# Designing a nanobody against a NIPSNAP domain-containing protein

Target, a NIPSNAP domain-containing protein from Caldilineaceae bacterium: MLVDRRILHIARDKMDEAVTILTQELARVSWQRPARVYRPAVAAFDQIIVEVEFENWEEMEGFWAGWNGAPETAEFWKMWAEVARPGGSRELWETTE

Starting nanobody, numbered sequentially along the chain: QVQLQESGGGLVQAGGSLRLSCAASGQTSSIFGMGWFRQAPGKEREFVALINLGDDRTYYADSVQGRFTISRDNAETTVYLQMNSLKPEDTAVYYCAAESLNGYFNRGNDKYWGQGTQVTVSS

Modelled complex:
């Protein structure tokens, strides 16, 4: 399994709105793999982690290409621009099982 | 900030072989992986192969497993795709891609892309 983890930087005081936007987009896309959104409990402020699991590299690349190519994704980007800050990072992990 | 230059495409008969090269230049320090995608006429661009530049682990699309081999130059920044047992369905423009850890989550770009090189496999 691959875990695609994105660390997202959120504008000050926009955490609740950012979480809502992300959870609504996850629901809209009907992702067939586990996906999780994390907000800080006791951690650095103004960051969100999103993780999506994939069976392999090919599935991951196909999924993101399909999502990025869909016309409905433009609305997500419009809303996301109102809550995000520049920065962040991406990590790709393999499970050992 | 990163430029990718492909070479090695061409016309070959089915069953033949080709070797593609991709040289990366510019600010390559954050690139963790380099690989290949392809796009046939009327189809979406699809993943072909990737090599992790840290540990040389390789990943392949099912359609090319066992026929294609991705590798890199130990001197750095150049990757190769050895394509054996070529089939007409391998006909496509092949794009080199580079993966970075420093990408924003923003519209349209988590990879650097080359300009593409045509591979044509005749029956």
């Amino acid at each position: 399994m691959l875990v695609d983890r994105r660390i997202l930087h959120i504008a000050r005081d926009k955490m609740d709105e950012a979480v809502t936007i992300l959870t609504q987009e996850l629901a809209r896309v009907s992702w067939q793999r586990p996906a999780r959104v994390y907000r800080p409990a006791v951690a650095a402020f103004d960051q969100i982690i999103v993780e999506v699991e994939f069976e392999n590299w090919e599935e991951m690349e196909g999924f993101w290409a399909g999502w990025n190519g869909a016309p409905e994704t433009a609305e997500f980007w419009k809303m996301w621009a109102e809550v995000a800050r520049p920065g962040g990072s991406r990590e790709l992990w393999e499970t050992t099982e | 900030q990163v430029q990718l230059q492909e070479s090695g495409g061409g016309l070959v008969q089915a069953g033949g072989s080709l070797r593609l090269s991709c040289a990366a230049s510019g600010q390559t320090s954050s690139i963790f992986g380099m690989g290949w995608f392809r796009q046939a006429p009327g189809k979406e661009r699809e993943f072909v192969a990737l090599i992790n530049l840290g540990d040389d682990r390789t990943y392949y699309a099912d359609s090319v497993q066992g026929r294609f081999t991705i590798s890199r130059d130990n001197a750095e920044t150049t990757v190769y795709l050895q394509m054996n047992s070529l089939k007409p369905e391998d006909t496509a423009v092949y794009y080199c891609a580079a993966e970075s850890l420093n990408g924003y989550f923003n519209r349209g770009n988590d990879k650097y892309w080359g300009q593409g090189t045509q591979v044509t496999v005749s029956s």

All structures and binding outcomes here are predictions from modeled interfaces, not measurements.

## 1. Position 59

The first mutant changes Y to L at position 59, in the binder's CDR2, and predicted affinity decreases sharply. Y59 lies against the target's W57 and E94 and hydrogen bonds to E94, whereas the mutant has no reliable pose. A branched leucine probably cannot replace a flat ring against tryptophan. The starting design remains the running best.

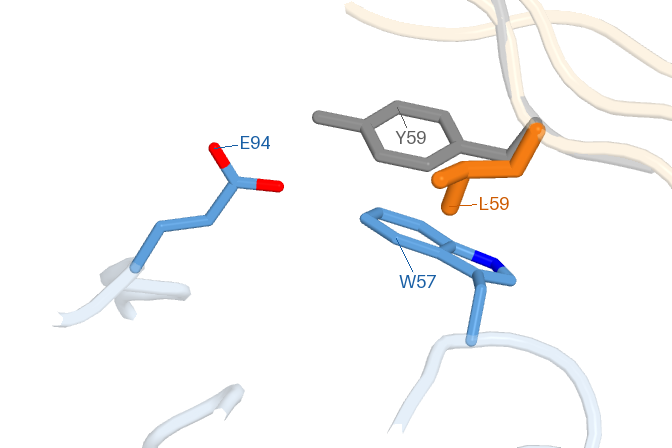
Y to L at position 59 near target W57 and E94, with the old side chain gray, the new one orange and target residues blue. In every panel, a dashed line is a polar contact in that particular model; the text follows the consensus of the predictions, so the two can differ.

## 2. Position 111

Changing K to N at position 111, in CDR3, is predicted to be very harmful. K111 forms a salt bridge with the target's E61, although it also sits near the like-charged R90. With asparagine, the model cannot settle on a binding mode, perhaps because the shorter side chain fails to reach E61.

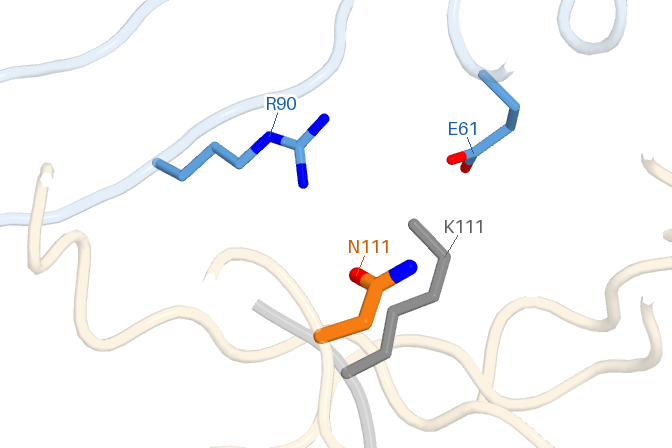
K to N at position 111, with target E61 and R90.

## 3. Position 50

With L to E at position 50, in CDR2, the nanobody is expected to be a much weaker binder. L50 rests on the target's W57, and the mutant's placement is uncertain. Glutamate likely suffers from burying a charge against a tryptophan, close to the acidic E61.

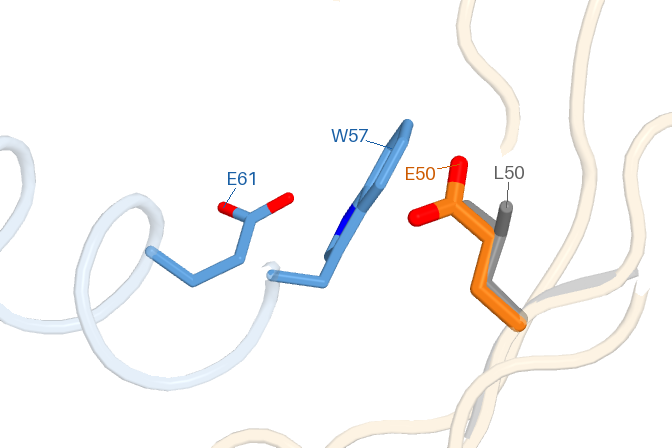
L to E at position 50, with target W57 and E61.

## 4. Position 57

Predicted affinity decreases steeply with R to S at position 57, also in CDR2. The binder's R57 pairs with E94 on a target strand. Serine has neither the charge nor the length for that salt bridge, which may be why no convincing complex emerges.

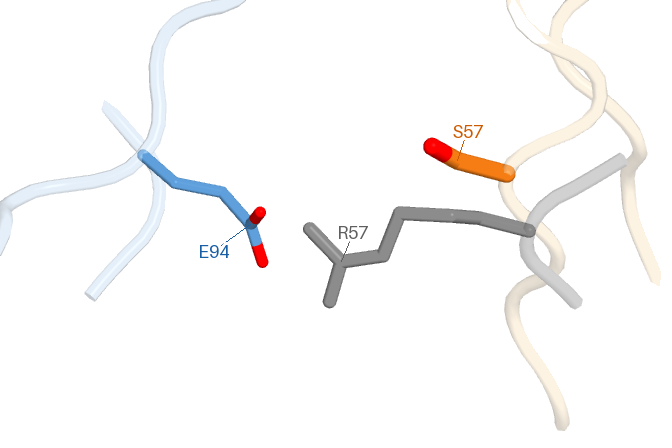
R to S at position 57, with target E94.

## 5. Position 111

This mutant carries K to Y at position 111, and predicted affinity increases. In place of the lysine's salt bridge, Y111 packs against the target's E61 and hydrogen bonds to both E61 and W57. Tyrosine plausibly keeps the necessary reach while removing a positive charge near the target's R90.

Elsewhere, binder L101 gains a backbone-to-backbone hydrogen bond with R90 and binder F105 adds contacts with L22 and W64, while binder F32 leaves L92. The mutant becomes the running best.

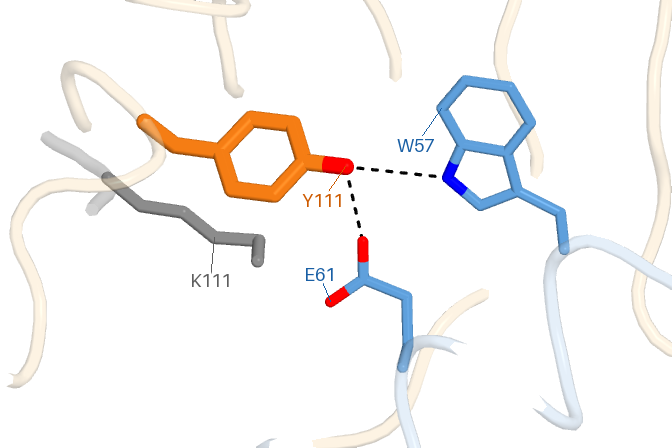
K to Y at position 111, with target W57 and E61.

## 6. Positions 59 and 110

Two changes come together: Y to L at position 59 and, in CDR3, D to R at position 110. The pair is predicted to be very harmful. In the running best, D110 forms salt bridges with the target's R6 and R90; the mutant has no dependable pose. An arginine there should repel both, but L59 was already damaging alone, so the effect of R110 cannot be separated.

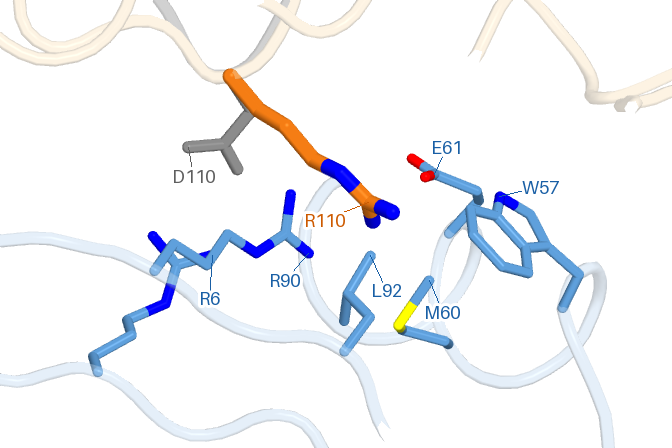
D to R at position 110, with target residues including R6, E61 and R90.

## 7. Position 107

After changing R to P at position 107, in CDR3, the nanobody is expected to be a stronger binder. R107 leans on the target's W77, while P107 settles against the helical residues W64, W67 and N68. A compact, uncharged residue may suit this aromatic surface better than a long, charged one. Binder Y59 stops packing against E94 but keeps its hydrogen bond. This is the new running best.

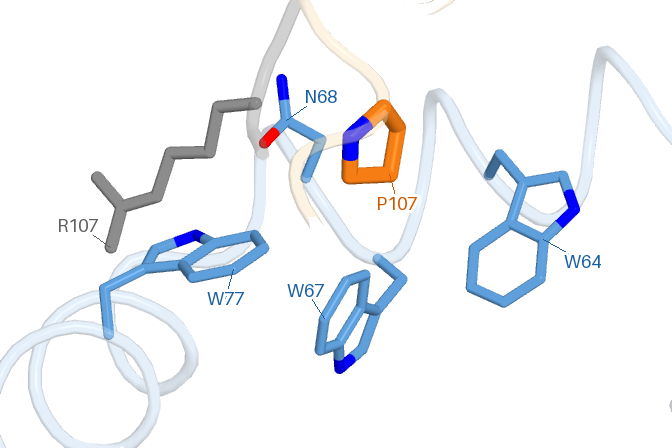
R to P at position 107, with target W64, W67, N68 and W77.

## 8. Position 107

Changing P to S at position 107 is predicted to be harmless. Serine gives up the proline's packing and only grazes the target's N68, while binder Y59 regains its packing against E94. This suggests that the earlier gain owes more to removing arginine than to the proline ring itself. The running best keeps P107.

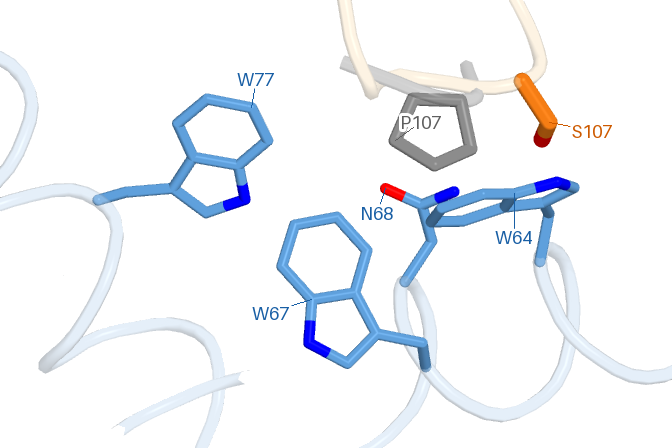
P to S at position 107, with target W64, W67, N68 and W77.

## 9. Position 106

Predicted affinity is about the same with N to G at position 106, in CDR3. N106 packs against the target's W77, which glycine hardly reaches. Binder F105 and P107 lose some packing while Y59 and Y104 gain some, so the shifts may cancel. N106 stays, though its side chain seems dispensable.

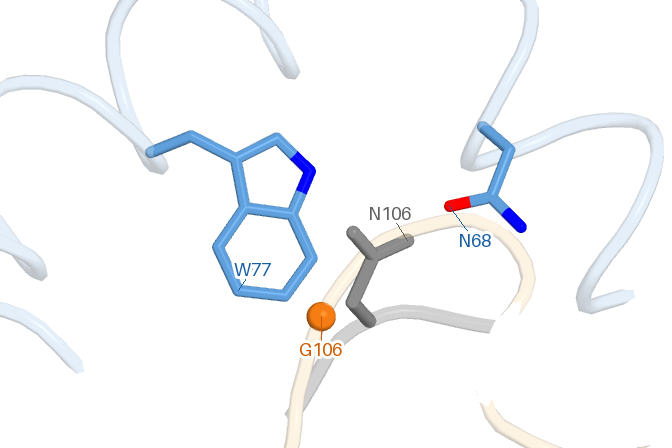
N to G at position 106, with target N68 and W77.

## 10. Positions 105 and 110

Combining F to V at position 105 with D to Q at position 110, both in CDR3, gives what is expected to be a far weaker binder. F105 fills a largely hydrophobic target pocket lined by R6, L8, L22, W64, W67 and F76; valine retains only L8. Q110 hydrogen bonds to R6 and R90 but cannot form salt bridges. Either loss could account for the result.

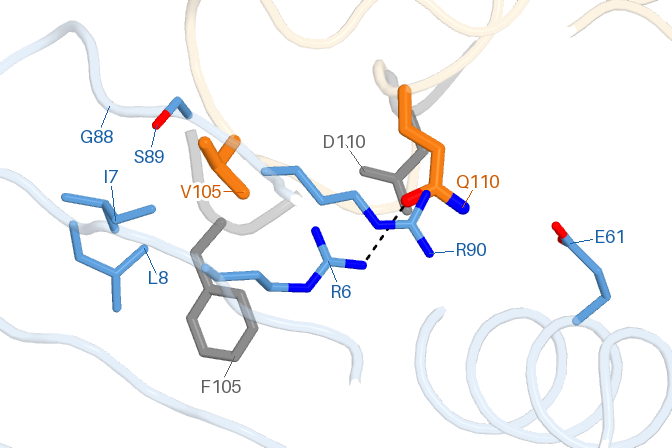
F to V at position 105 and D to Q at position 110, with target residues including R6, L8 and R90.

## 11. Position 59

The change from Y to H at position 59 leaves predicted affinity essentially level. Histidine still packs against the target's W57 but loses the hydrogen bond to E94. Set beside the leucine mutant, made on an earlier design, this suggests that the flat ring matters more than the hydroxyl. The running best retains Y59.

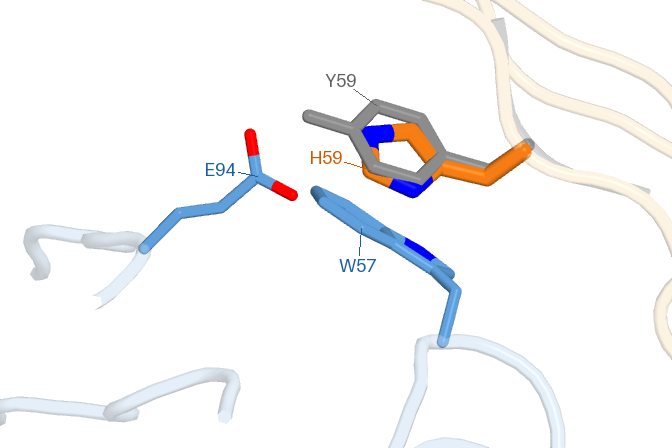
Y to H at position 59, with target W57 and E94.

## 12. Position 111

With Y to S at position 111, predicted affinity decreases greatly. The tyrosine's contacts with the target's W57 and E61 give way to an uncertain pose. Serine also has a hydroxyl but, like asparagine, is probably too short to span the gap.

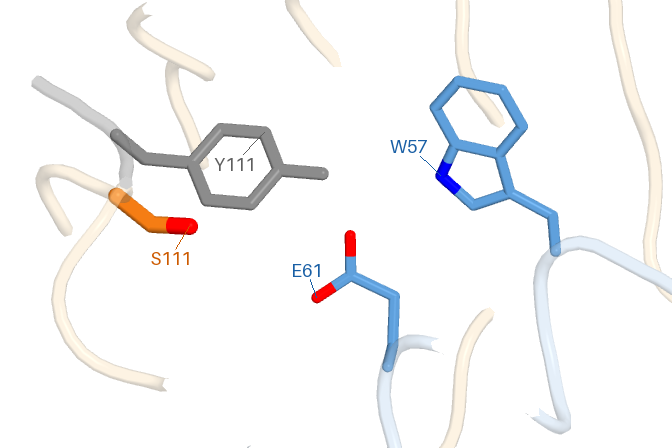
Y to S at position 111, with target W57 and E61.

## 13. Position 110

On its own, D to Y at position 110 is predicted to be very harmful. Tyrosine packs against the target's R6 and R90, but the salt bridges disappear, and binder F105 and P107 lose contact with L22 and W64 respectively. This single change suggests that the arginines need a negative partner and that packing is no substitute.

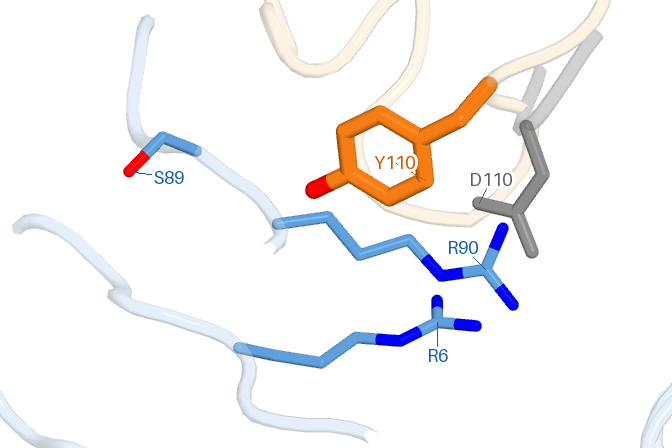
D to Y at position 110, with target R6, S89 and R90.

## 14. Position 108

Changing G to L at position 108, in CDR3, is predicted to be harmless. Glycine only brushes the target's N68, whereas leucine packs against it. There appears to be room here, but a hydrophobic contact with a polar residue probably adds little. The change is not carried forward.

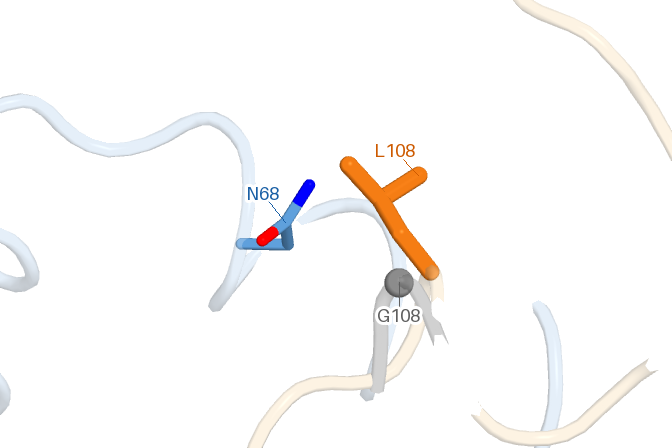
G to L at position 108, with target N68.

## 15. Position 103

The mutant with G to I at position 103, in CDR3, is expected to be a much weaker binder. G103 skims the target's I7, L8 and the stretch from G87 to R90, while isoleucine keeps only a faint contact with R90. Binder F105 loses L22 and W64, and D110 no longer packs against R90. A branched side chain likely stops the loop from lying close to the target.

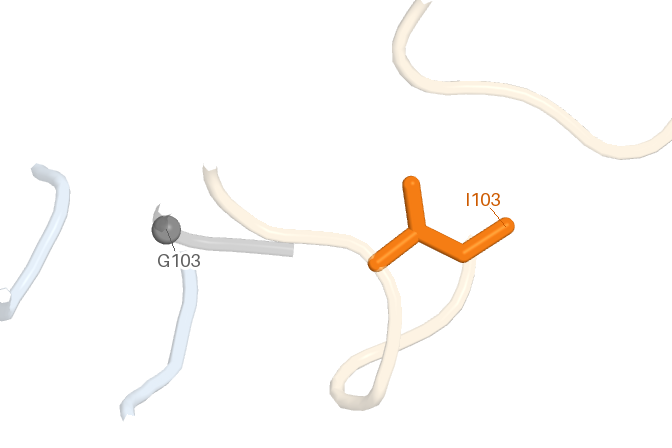
G to I at position 103, with no target residue near enough to be drawn.

## 16. Positions 107 and 110

Predicted affinity decreases sharply when P to I at position 107 accompanies D to H at position 110. The pose shifts: I107 reaches the target's L8, W64, W67 and F76 and makes a backbone hydrogen bond to R6, while binder F105 trades L22 and W64 for G88 and S89. H110 holds no stable contact, and binder L101 loses its backbone bond to R90. Losing the aspartate's salt bridges may be enough, but isoleucine could also be crowding F105.

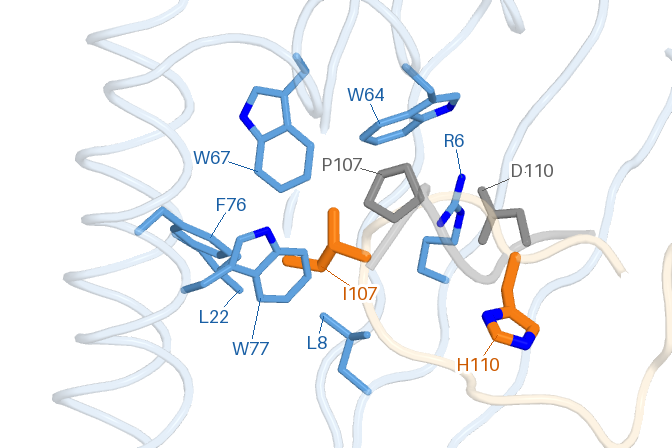
P to I at position 107 and D to H at position 110, with target residues including R6, L8, W64 and W67.

## 17. Positions 102 and 104

Here CDR3 carries N to S at position 102 and Y to G at position 104, and predicted affinity increases. N102 lightly touches the target's R6, S89 and R90, and S102 is similarly loose against G88 and S89. Y104 only grazes G87, whereas G104 makes a backbone hydrogen bond to R6. Smaller residues may let the loop fit the target's strands better, though neither change is tested alone. Both enter the running best.

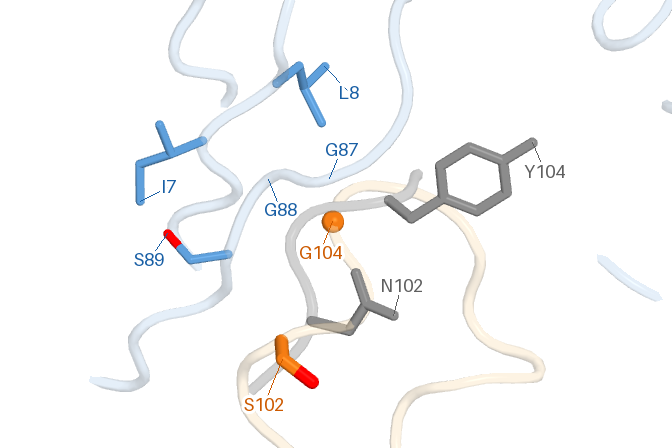
N to S at position 102 and Y to G at position 104, with target I7, L8, G87, G88 and S89.

## 18. Positions 105 and 110

Pairing F to D at position 105 with D to Q at position 110 is predicted to be very harmful. Aspartate abandons the phenylalanine's packing, making only glancing contacts with the target's L8, W77 and R85 to G87. Q110 rests against R90 without salt bridges. A charge is presumably unwelcome in the hydrophobic pocket, but the two effects cannot be separated. Neither change is kept.

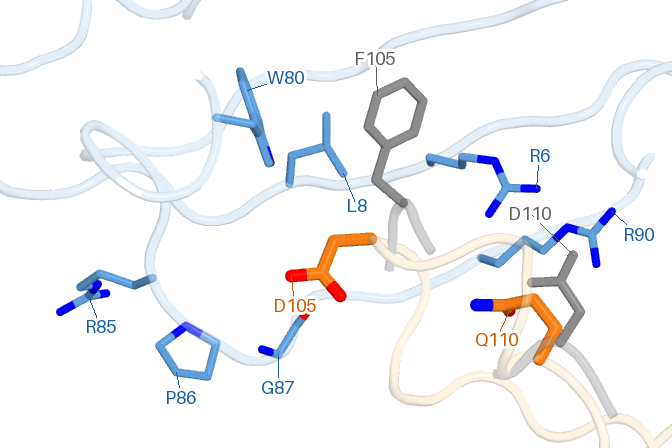
F to D at position 105 and D to Q at position 110, with target residues including R6, L8, W80 and R90.

## The resulting design

Mutant 17 is the overall best and is expected to be a much stronger binder than the start, with a confidently modeled interface. It carries S102, G104, P107 and Y111.

Its sequence: QVQLQESGGGLVQAGGSLRLSCAASGQTSSIFGMGWFRQAPGKEREFVALINLGDDRTYYADSVQGRFTISRDNAETTVYLQMNSLKPEDTAVYYCAAESLSGGFNPGNDYYWGQGTQVTVSS

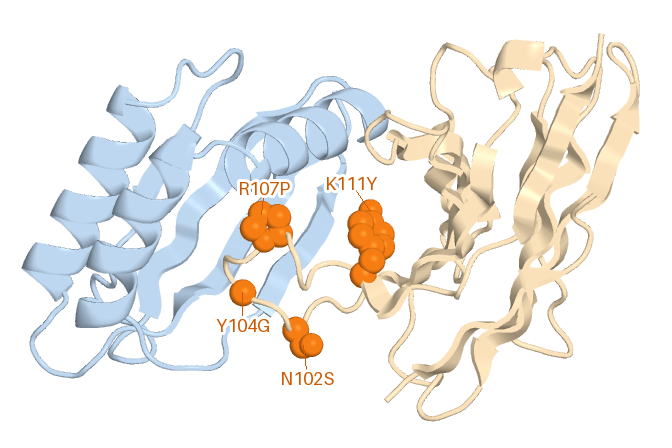
The final complex, with the target pale blue, the binder pale orange and side chains that differ from the start as orange spheres.

## What this target wants from a binder

Around the target's helical W57 and E61, the predictions favor hydrophobic L50, a flat ring (Y or H) at binder position 59 and a long hydrogen-bonding side chain at 111, where tyrosine does best. Framework F37 and F47 also pack here but are untested. On the target's strands, the predictions favor complementary charges: binder R57 for E94, and D110 for R6 and R90.

Binder F105 fills the hydrophobic pocket and looks worth keeping, although it is only ever changed together with D110. Around it, the predictions favor small residues: glycine at 103, serine and glycine together at 102 and 104, and proline or serine at 107. Positions 106 and 108 tolerate the changes tried.

The predictions argue against a negative charge at 50, short side chains at 57 or 111, leucine at 59, bulk at 103, arginine at 107 and loss of the acid at 110.